# Editing an antibody against a DprA winged helix domain

The surface this antibody Fv covers is a patchwork of helices, strands and loops, mixing hydrophobic side chains with charged ones. It belongs to a DprA winged helix domain-containing protein from Nitrospirota. All structures and binding effects here are predicted, not measured.

Target: MTRHAAAKLLAIVQERRQIQLEELLSSLPELTWNQVFSLVDELSRRDVIHVQRRGFDYELRVASLPP

Starting antibody: VH: EVQLVESGGGLVQPGGSLRLSCAASGFTFSRFAMNWVRQAPGKGLEWVGEISIPKRRYTTHYAESVKGRFTISRDDSKNSLYLQMNSLKTEDTAVYYCARLNHFRPRAEGYGDYNAPWGQGTTVTVSS VL: DIVMTQTPLSLSVTPGQPASISCKSSQSLYLKFFGNFLNWVLQKPGQSPQRLIYEASNRDSGVPDRFSGSGSGTDFTLKISRVEAEDVGVYYCMQLHNDPTFGQGTKLEIK

In silico complex, binder last:
């Protein structure tokens, strides 16, 4: 289980407020590309982050808190 | 033209060392992770390991069967990939291929660059 | 490691007849934003491997349209609608969802 990796990934997205996937990959060199992709998919499925296609990359943001 | 050419294979005794090289051309080498894959005589394909790009600090990953004995490196100024093989065993006997496997779709740079070239291979024989 | 299981391991086909190769993975290769991390690779006699199909269903440039890939998740199929003599070789499925692993290979021969 990669709970520590998921927490680190989420912390980066939270700190940046928004981040491009390619920059996130550069910030997590200890993870393979596929490990990052799997974590992003998992966090998005749980509605912890939102993922949106922006041109040739993806933009990640933390899911909005209720108003 | 995208091309990968391996060299450095040969005959070596168990416990010996050998260094393989792979020359790349026709693409921006520093933008792609590179891989070694091997094929023992009469057997299927087996992934050996991967080295990432400068933006990911050249991190490496290895198959368990070679971890601790093999080291992948690259020199982006020479468009070259290397495999240092130490403590060789007879079961390391194989044709060794370098390959660009494309784990991630690159950005628009390298337009049309979904190529996944394999080299022609270089033969390593580990025998007493 | 993700285990890739190919069936059949050997296939003998009369020229002009169809062929079908199954590949099953021990876990899903599908990611919502990235697709299926499954490729098909052909190694012709005496040659290095070459990719035929990427992301489960996309043909590489120069691959004849008689080759088609399908499937998602854990179950994938490569089909050749009409086998030709030049199609002989060993076909591998390969996953890129994690550290790459290959199926055992399917040897295609002309009968």
């Amino acid at each position: 289980m990669t709970r520590h990796a998921a927490a680190k990934l989420l912390a980066i997205v939270q700190e940046r407020r928004q981040i491009q996937l390619e920059e996130l990959l550069s910030s997590l060199p200890e993870l393979t590309w596929n490990q990052v992709f799997s974590l992003v998919d998992e966090l998005s499925r749980r509605d912890v982050i939102h993922v949106q296609r922006r041109g040739f990359d993806y933009e990640l943001r933390v899911a909005s808190l209720p108003p | 033209e995208v091309q990968l050419v391996e060299s450095g294979g040969g005959l070596v005794q168990p416990g010996g060392s050998l260094r393989l090289s792979c020359a790349a051309s026709g693409f921006t080498f520093s933008r792609f992770a590179m891989n070694w894959v091997r094929q023992a005589p009469g057997k299927g394909l087996e992934w050996v390991g991967e080295i990432s790009i400068p933006k990911r600090r050249y991190t490496t990953h290895y198959a368990e069967s070679v971890k601790g004995r093999f080291t992948i490196s690259r020199d982006d100024s020479k468009n070259s990939l290397y495999l240092q093989m130490n403590s060789l065993k007879t079961e390391d006997t194989a044709v060794y291929y370098c390959a660009r496997l494309n784990h991630f779709r690159p950005r628009a740079e390298g337009y049309g660059d979904y190529n996944a070239p394999w080299g022609q291979g270089t033969t390593v024989t580990v025998s007493s | 490691d993700i285990v890739m299981t190919q069936t059949p391991l050997s296939l003998s086909v009369t020229p002009g007849q169809p062929a079908s190769i199954s590949c099953k993975s021990s876990q899903s290769l599908y990611l919502k934003f990235f697709g299926n991390f499954l490729n098909w690779v052909l190694q012709k006699p005496g040659q290095s491997p070459q990719r035929l199909i990427y992301e489960a269903s996309n043909r590489d440039s120069g691959v004849p349209d008689r080759f088609s890939g399908s499937g998602s998740g854990t179950d994938f199929t490569l089909k050749i609608s009409r086998v030709e003599a030049e199609d002989v070789g060993v076909y591998y499925c390969m996953q890129l969802h994690n550290d790459p692993t290959f199926g055992q290979g399917t040897k295609l021969e002309i009968k």

Antibody residues are marked HC (heavy chain) or LC (light chain) and numbered sequentially along each chain; unmarked residues are the target's. Each variant is compared with the parent sequence, the best design so far.

## LC F33L

Would LC F33L be a gain or a loss for binding?

Result: A predicted gain, and it carries forward. Phenylalanine lies against target S44, V51 and Y58, with a backbone hydrogen bond to Y58. Leucine keeps V51 but settles against V40 and D41, its backbone now bonding to D41. The smaller, branched side chain may fit better beside this helix.

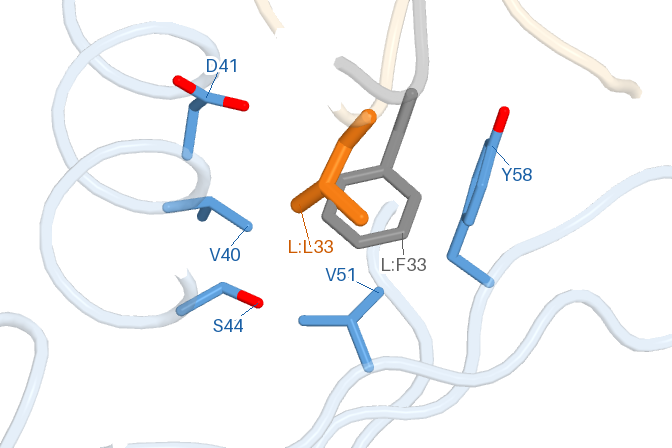
LC F33L with target V40, D41, S44, V51 and Y58 (old side chain gray, new orange, target blue). Each close-up shows one of several predicted models, with close polar atoms joined by dashes; some don't hold up in repeat predictions, and the text doesn't count them.

## HC K55E

What does HC K55E do to the interaction?

Result: It is predicted to loosen it. Lysine grazes target E22 and S26, while glutamate grazes only S26. A negative charge near acidic E22 is probably unwelcome.

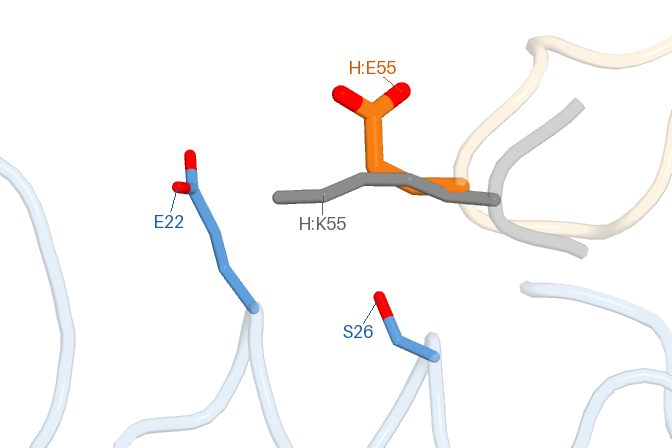
HC K55E with target E22 and S26.

## HC R57N

Weaker or stronger: the binder with HC R57N?

Result: Neither, as modelled, so the parent sequence stays. Both side chains rest on target P29, a contact that apparently needs no charge. A salt bridge from HC R105 to target E22 disappears without evident cost.

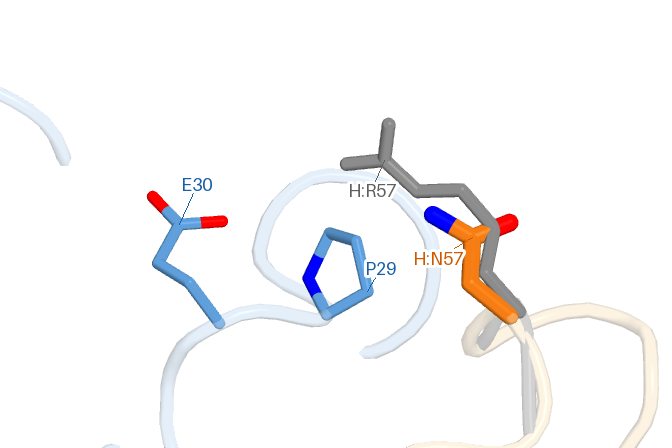
HC R57N with target P29 and E30.

## HC R56L

Any binding penalty from HC R56L?

Result: Yes, a predicted penalty. Arginine hydrogen-bonds to the target backbone at L25, L28 and L31 and leans on P29 and W33. Leucine's side chain cannot donate hydrogen bonds and simply touches L25 and S26. Bonds from HC T59 and LC L96 also vanish, suggesting that arginine steadies the wider interface.

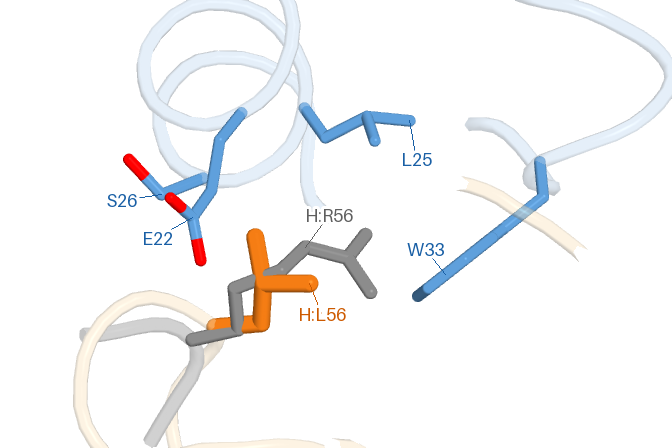
HC R56L with target E22, L25, S26 and W33, the old binder overlaid on the new pose.

## HC R56M, HC T59V, HC P106N and LC F34Y

Is this combination an upgrade?

Result: No, a large predicted downgrade. No reliable bound arrangement emerges, so the new contacts are unknown. Methionine and valine lack the polar groups that HC R56 and HC T59 offer the target backbone, a plausible cause, though no edit is isolated.

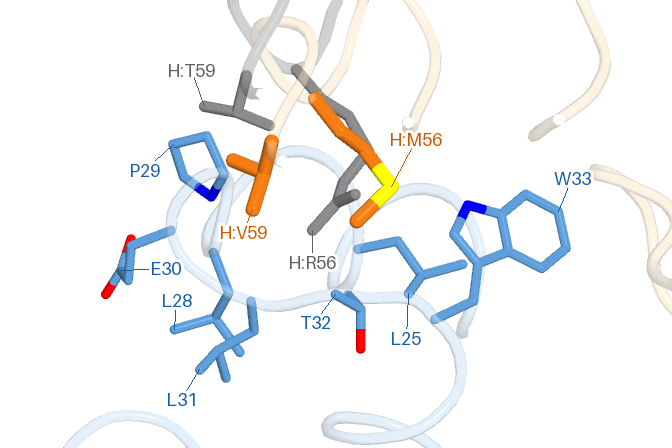
HC R56M and HC T59V with target L25 and L28 through W33.

## HC R56F

Would HC R56F be a gain or a loss?

Result: A large predicted loss. The antibody can no longer be placed with confidence, probably because a phenyl ring cannot replace arginine's hydrogen bonds to the target backbone.

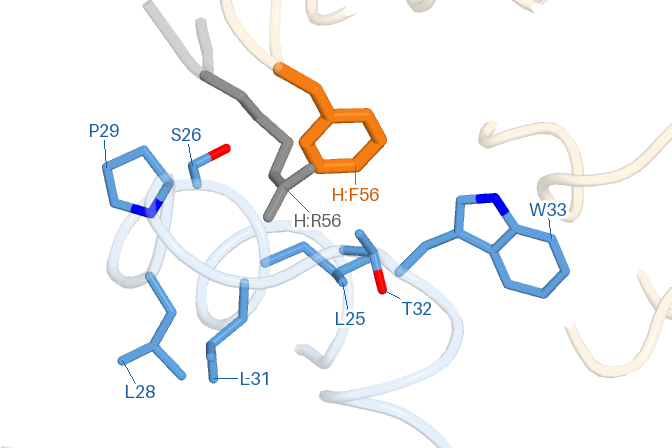
HC R56F with target L25, L28, P29, L31 and W33.

## HC K55Y, HC R56Y, HC H103I and HC Y111E

What do these edits do to the interaction?

Result: They are predicted to loosen it greatly. In the parent sequence, HC H103 meets target W33 and N34, and HC Y111 touches F56. The variant's pose is too uncertain to compare. Losing HC R56 could be enough, but the other edits may contribute.

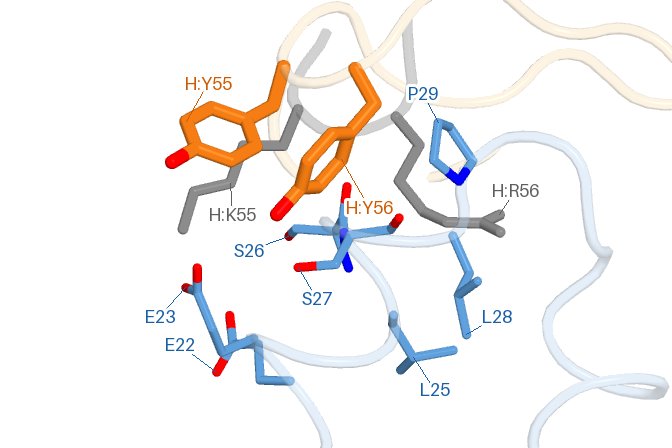
HC R56Y and HC K55Y with target E22, L25, S26 and P29, the variant overlaid on the earlier pose.

## HC R107F

Weaker or stronger: the binder with HC R107F?

Result: Much stronger in the prediction, making this the parent sequence. Arginine offers only a backbone-to-backbone hydrogen bond with target F56. Phenylalanine nestles among L21, E22, L25 and D57, while HC F104, HC P106 and HC E109 gain contacts with L21, R53 and F56, respectively. Covering the target's leucines with a hydrophobic side chain likely helps.

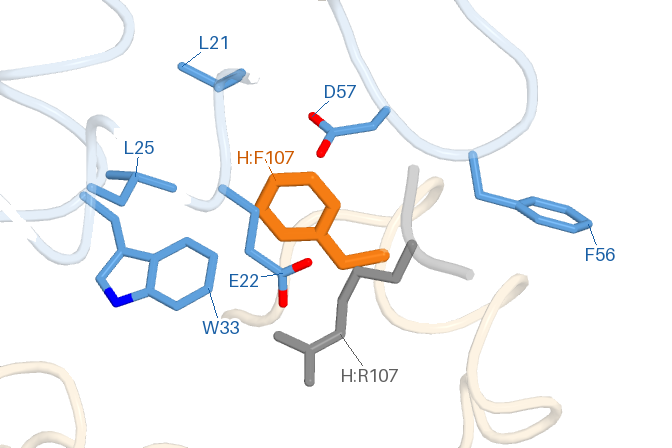
HC R107F with target L21, E22, L25, F56 and D57.

## HC S52D, HC K55S, HC F107Y and HC G110K

Any binding penalty from this set?

Result: None; it's a predicted bonus, and all four edits carry forward. HC D52 hydrogen-bonds to target W33, where serine has no steady contact. HC Y107 trades the leucine contacts for W33 and hydrogen-bonds to D57 and the E22 backbone. HC K110 forms a salt bridge with E22 and lies along F56, which glycine only grazes. HC S55 stays peripheral. Better polar pairing may explain the gain, but no single edit can claim it.

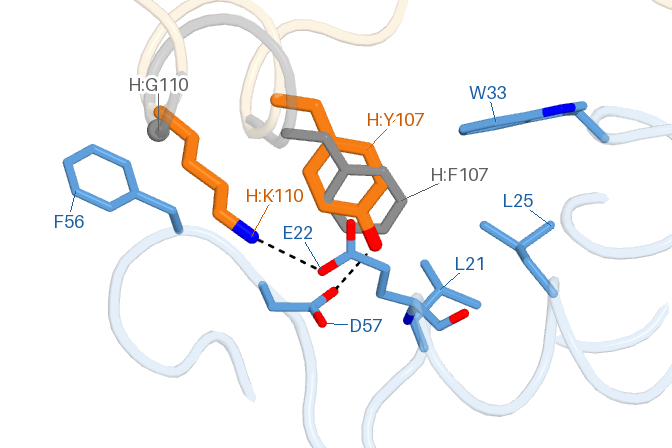
HC F107Y and HC G110K with target E22, W33, F56 and D57.

## LC F34M

Is LC F34M an upgrade?

Result: No, a large predicted downgrade. Phenylalanine spans target L21, F37, V40 and Y58, while methionine reaches only F37. The HC K110 salt bridge and the LC L33 contacts with D41 go too. A flexible chain seems a poor substitute for a broad ring on this hydrophobic patch.

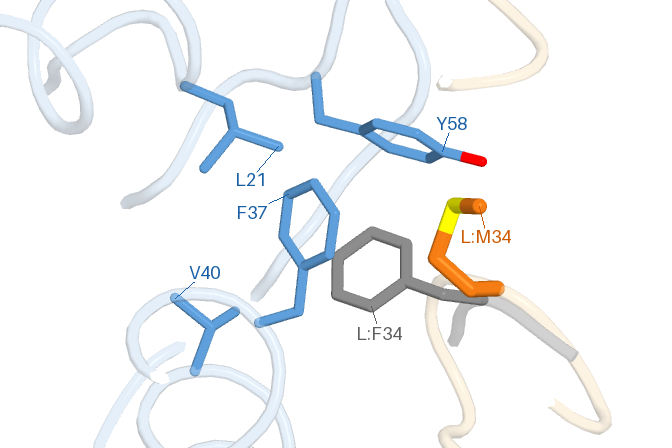
LC F34M with target L21, F37, V40 and Y58.

## HC P106F, HC E109S, LC K32R and LC H97Y

Would these edits be a gain or a loss?

Result: Neither is predicted, and none is kept. HC F106 adds contact with target F56, LC R32 hydrogen-bonds to S44, and the LC Y97 backbone bonds to N34. Meanwhile, HC S109 gives up the R53 salt bridge and HC T59 loses its bond to P29. These changes may cancel, or each may matter little.

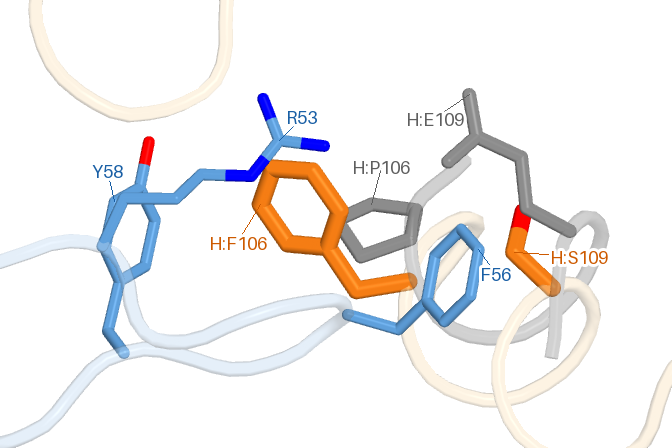
HC P106F and HC E109S with target R53, F56 and Y58.

## HC Y107L

What does HC Y107L do to the interaction?

Result: Nothing notable; predicted binding holds and the parent sequence stays. Leucine retains only the contact with target W33. Tyrosine's hydrogen bonds to E22 and D57 therefore look dispensable, and hydrophobic bulk may be enough.

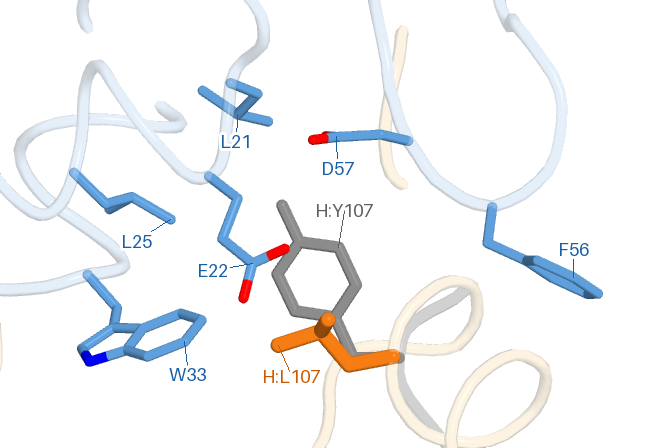
HC Y107L with target E22, W33 and D57.

## HC R56G

Weaker or stronger: the binder with HC R56G?

Result: Far weaker, as modelled. Glycine merely brushes target P29. Arginine's bonds to the L25, L28 and L31 backbone disappear, as does the HC D52 bond to W33. Since glycine adds no bulk, crowding alone seems unlikely to explain this position's sensitivity.

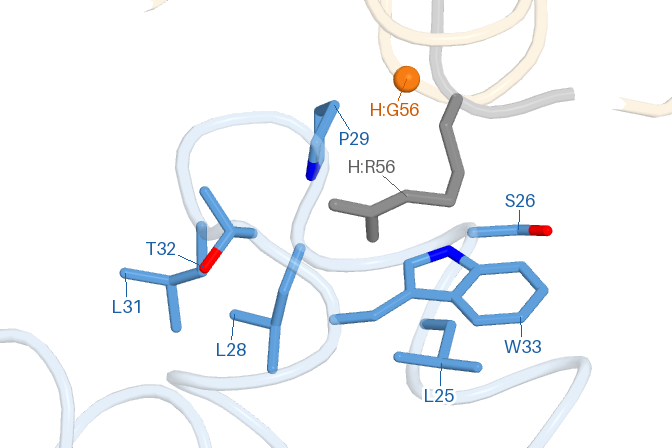
HC R56G with target L25, L28, P29, L31 and W33.

## HC T59W, HC Y107H, HC K110F and LC H97N

Any binding penalty from this combination?

Result: Yes, a computed penalty. HC W59 touches target P29 and E30 but loses threonine's hydrogen bond. HC H107 abandons tyrosine's contacts and only skims F56, while HC F110 keeps F56 without the E22 salt bridge. A new bond from LC N97 to N34 apparently cannot compensate, though the edits' effects cannot be separated.

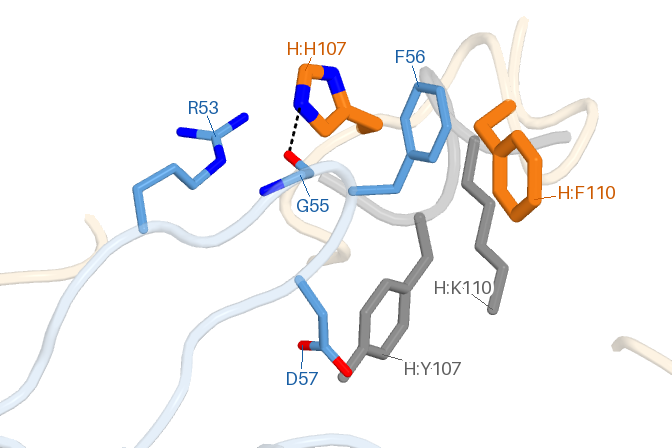
HC Y107H and HC K110F with target R53, F56 and D57, the old binder overlaid on the new pose.

## HC R56W

Is HC R56W an upgrade?

Result: No, a steep predicted downgrade, with no dependable pose. Tryptophan can donate a hydrogen bond, but its rigid rings probably cannot mimic arginine's reach along the target backbone.

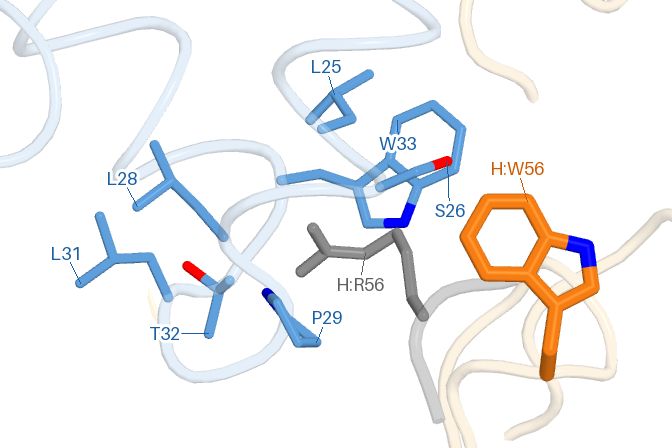
HC R56W with target L25, L28, P29, L31 and W33, the variant overlaid on the earlier pose.

## HC E109G

Would HC E109G be a gain or a loss?

Result: Neither one in the prediction, so glutamate stays. Glycine loses the salt bridge to target R53 and most contact with F56. That bridge may be worth little, as is common when water competes for the charges.

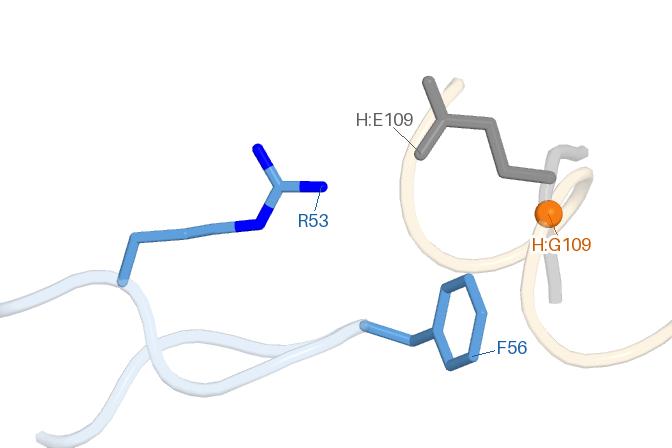
HC E109G with target R53 and F56.

## HC P106W

What does HC P106W do to the interaction?

Result: Nothing notable is predicted, and proline stays. Proline touches target R53 and Y58, whereas tryptophan spreads over L21, E22, L25, F37, D57 and Y58. However, HC F104 loses L21 and Y58, and HC Y107 no longer presses against E22. Tryptophan seems largely to take over surface its neighbors already cover.

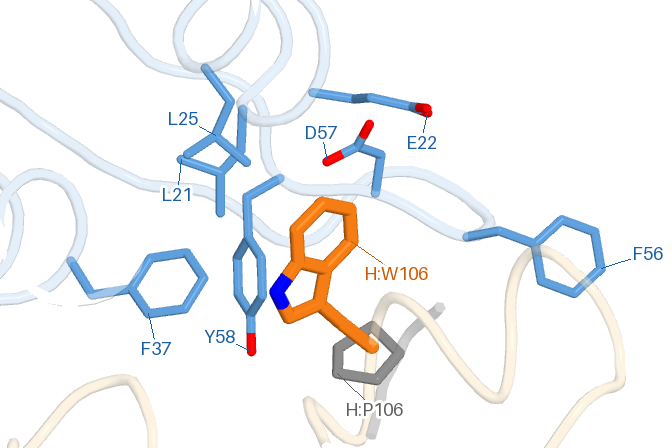
HC P106W with target L21, E22, L25, F37, D57 and Y58.

## HC S55H

Weaker or stronger: the binder with HC S55H?

Result: Neither, as computed, so serine stays. Both residues only graze target S26, suggesting room to spare at this edge.

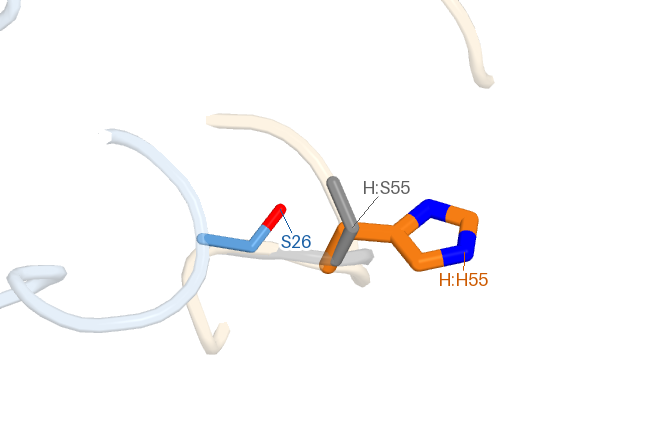
HC S55H with target S26.

## What this target wants

The best design combines LC F33L with HC S52D, HC K55S, HC R107Y and HC G110K. It is predicted to bind far better than the start, with a confidently modelled interface.

Final antibody: VH: EVQLVESGGGLVQPGGSLRLSCAASGFTFSRFAMNWVRQAPGKGLEWVGEIDIPSRRYTTHYAESVKGRFTISRDDSKNSLYLQMNSLKTEDTAVYYCARLNHFRPYAEKYGDYNAPWGQGTTVTVSS VL: DIVMTQTPLSLSVTPGQPASISCKSSQSLYLKLFGNFLNWVLQKPGQSPQRLIYEASNRDSGVPDRFSGSGSGTDFTLKISRVEAEDVGVYYCMQLHNDPTFGQGTKLEIK

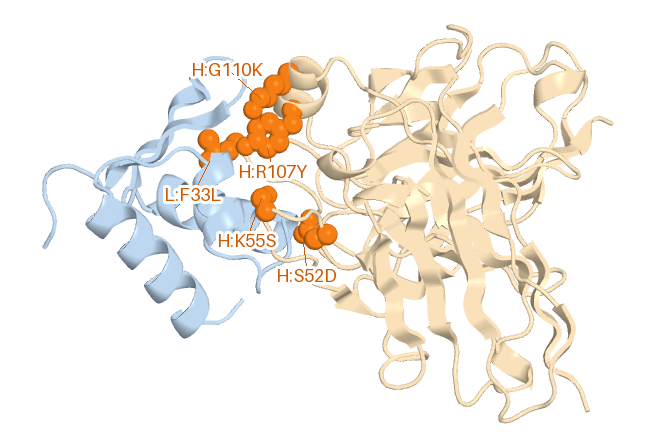
The final complex, with the target pale blue, the binder pale orange and side chains that differ from the start as orange spheres.

The predictions favor arginine at HC 56, donating hydrogen bonds to the target backbone at L25, L28 and L31. Every variant replacing it fares worse. They also favor phenylalanine at LC 34 against target L21, F37, V40 and Y58, with the smaller leucine beside it at LC 33. At HC 107, they favor hydrophobic bulk from phenylalanine, tyrosine or leucine.

Aspartate at HC 52 and lysine at HC 110 pair with target W33 and E22, though their support comes only from combined edits. HC 57, HC 106 and HC 109 tolerate the single edits tried, and extra contacts alone do not guarantee better predicted binding.

The predictions argue against replacing HC R56, trading the LC F34 ring for methionine, or putting a negative charge at HC 55 near target E22.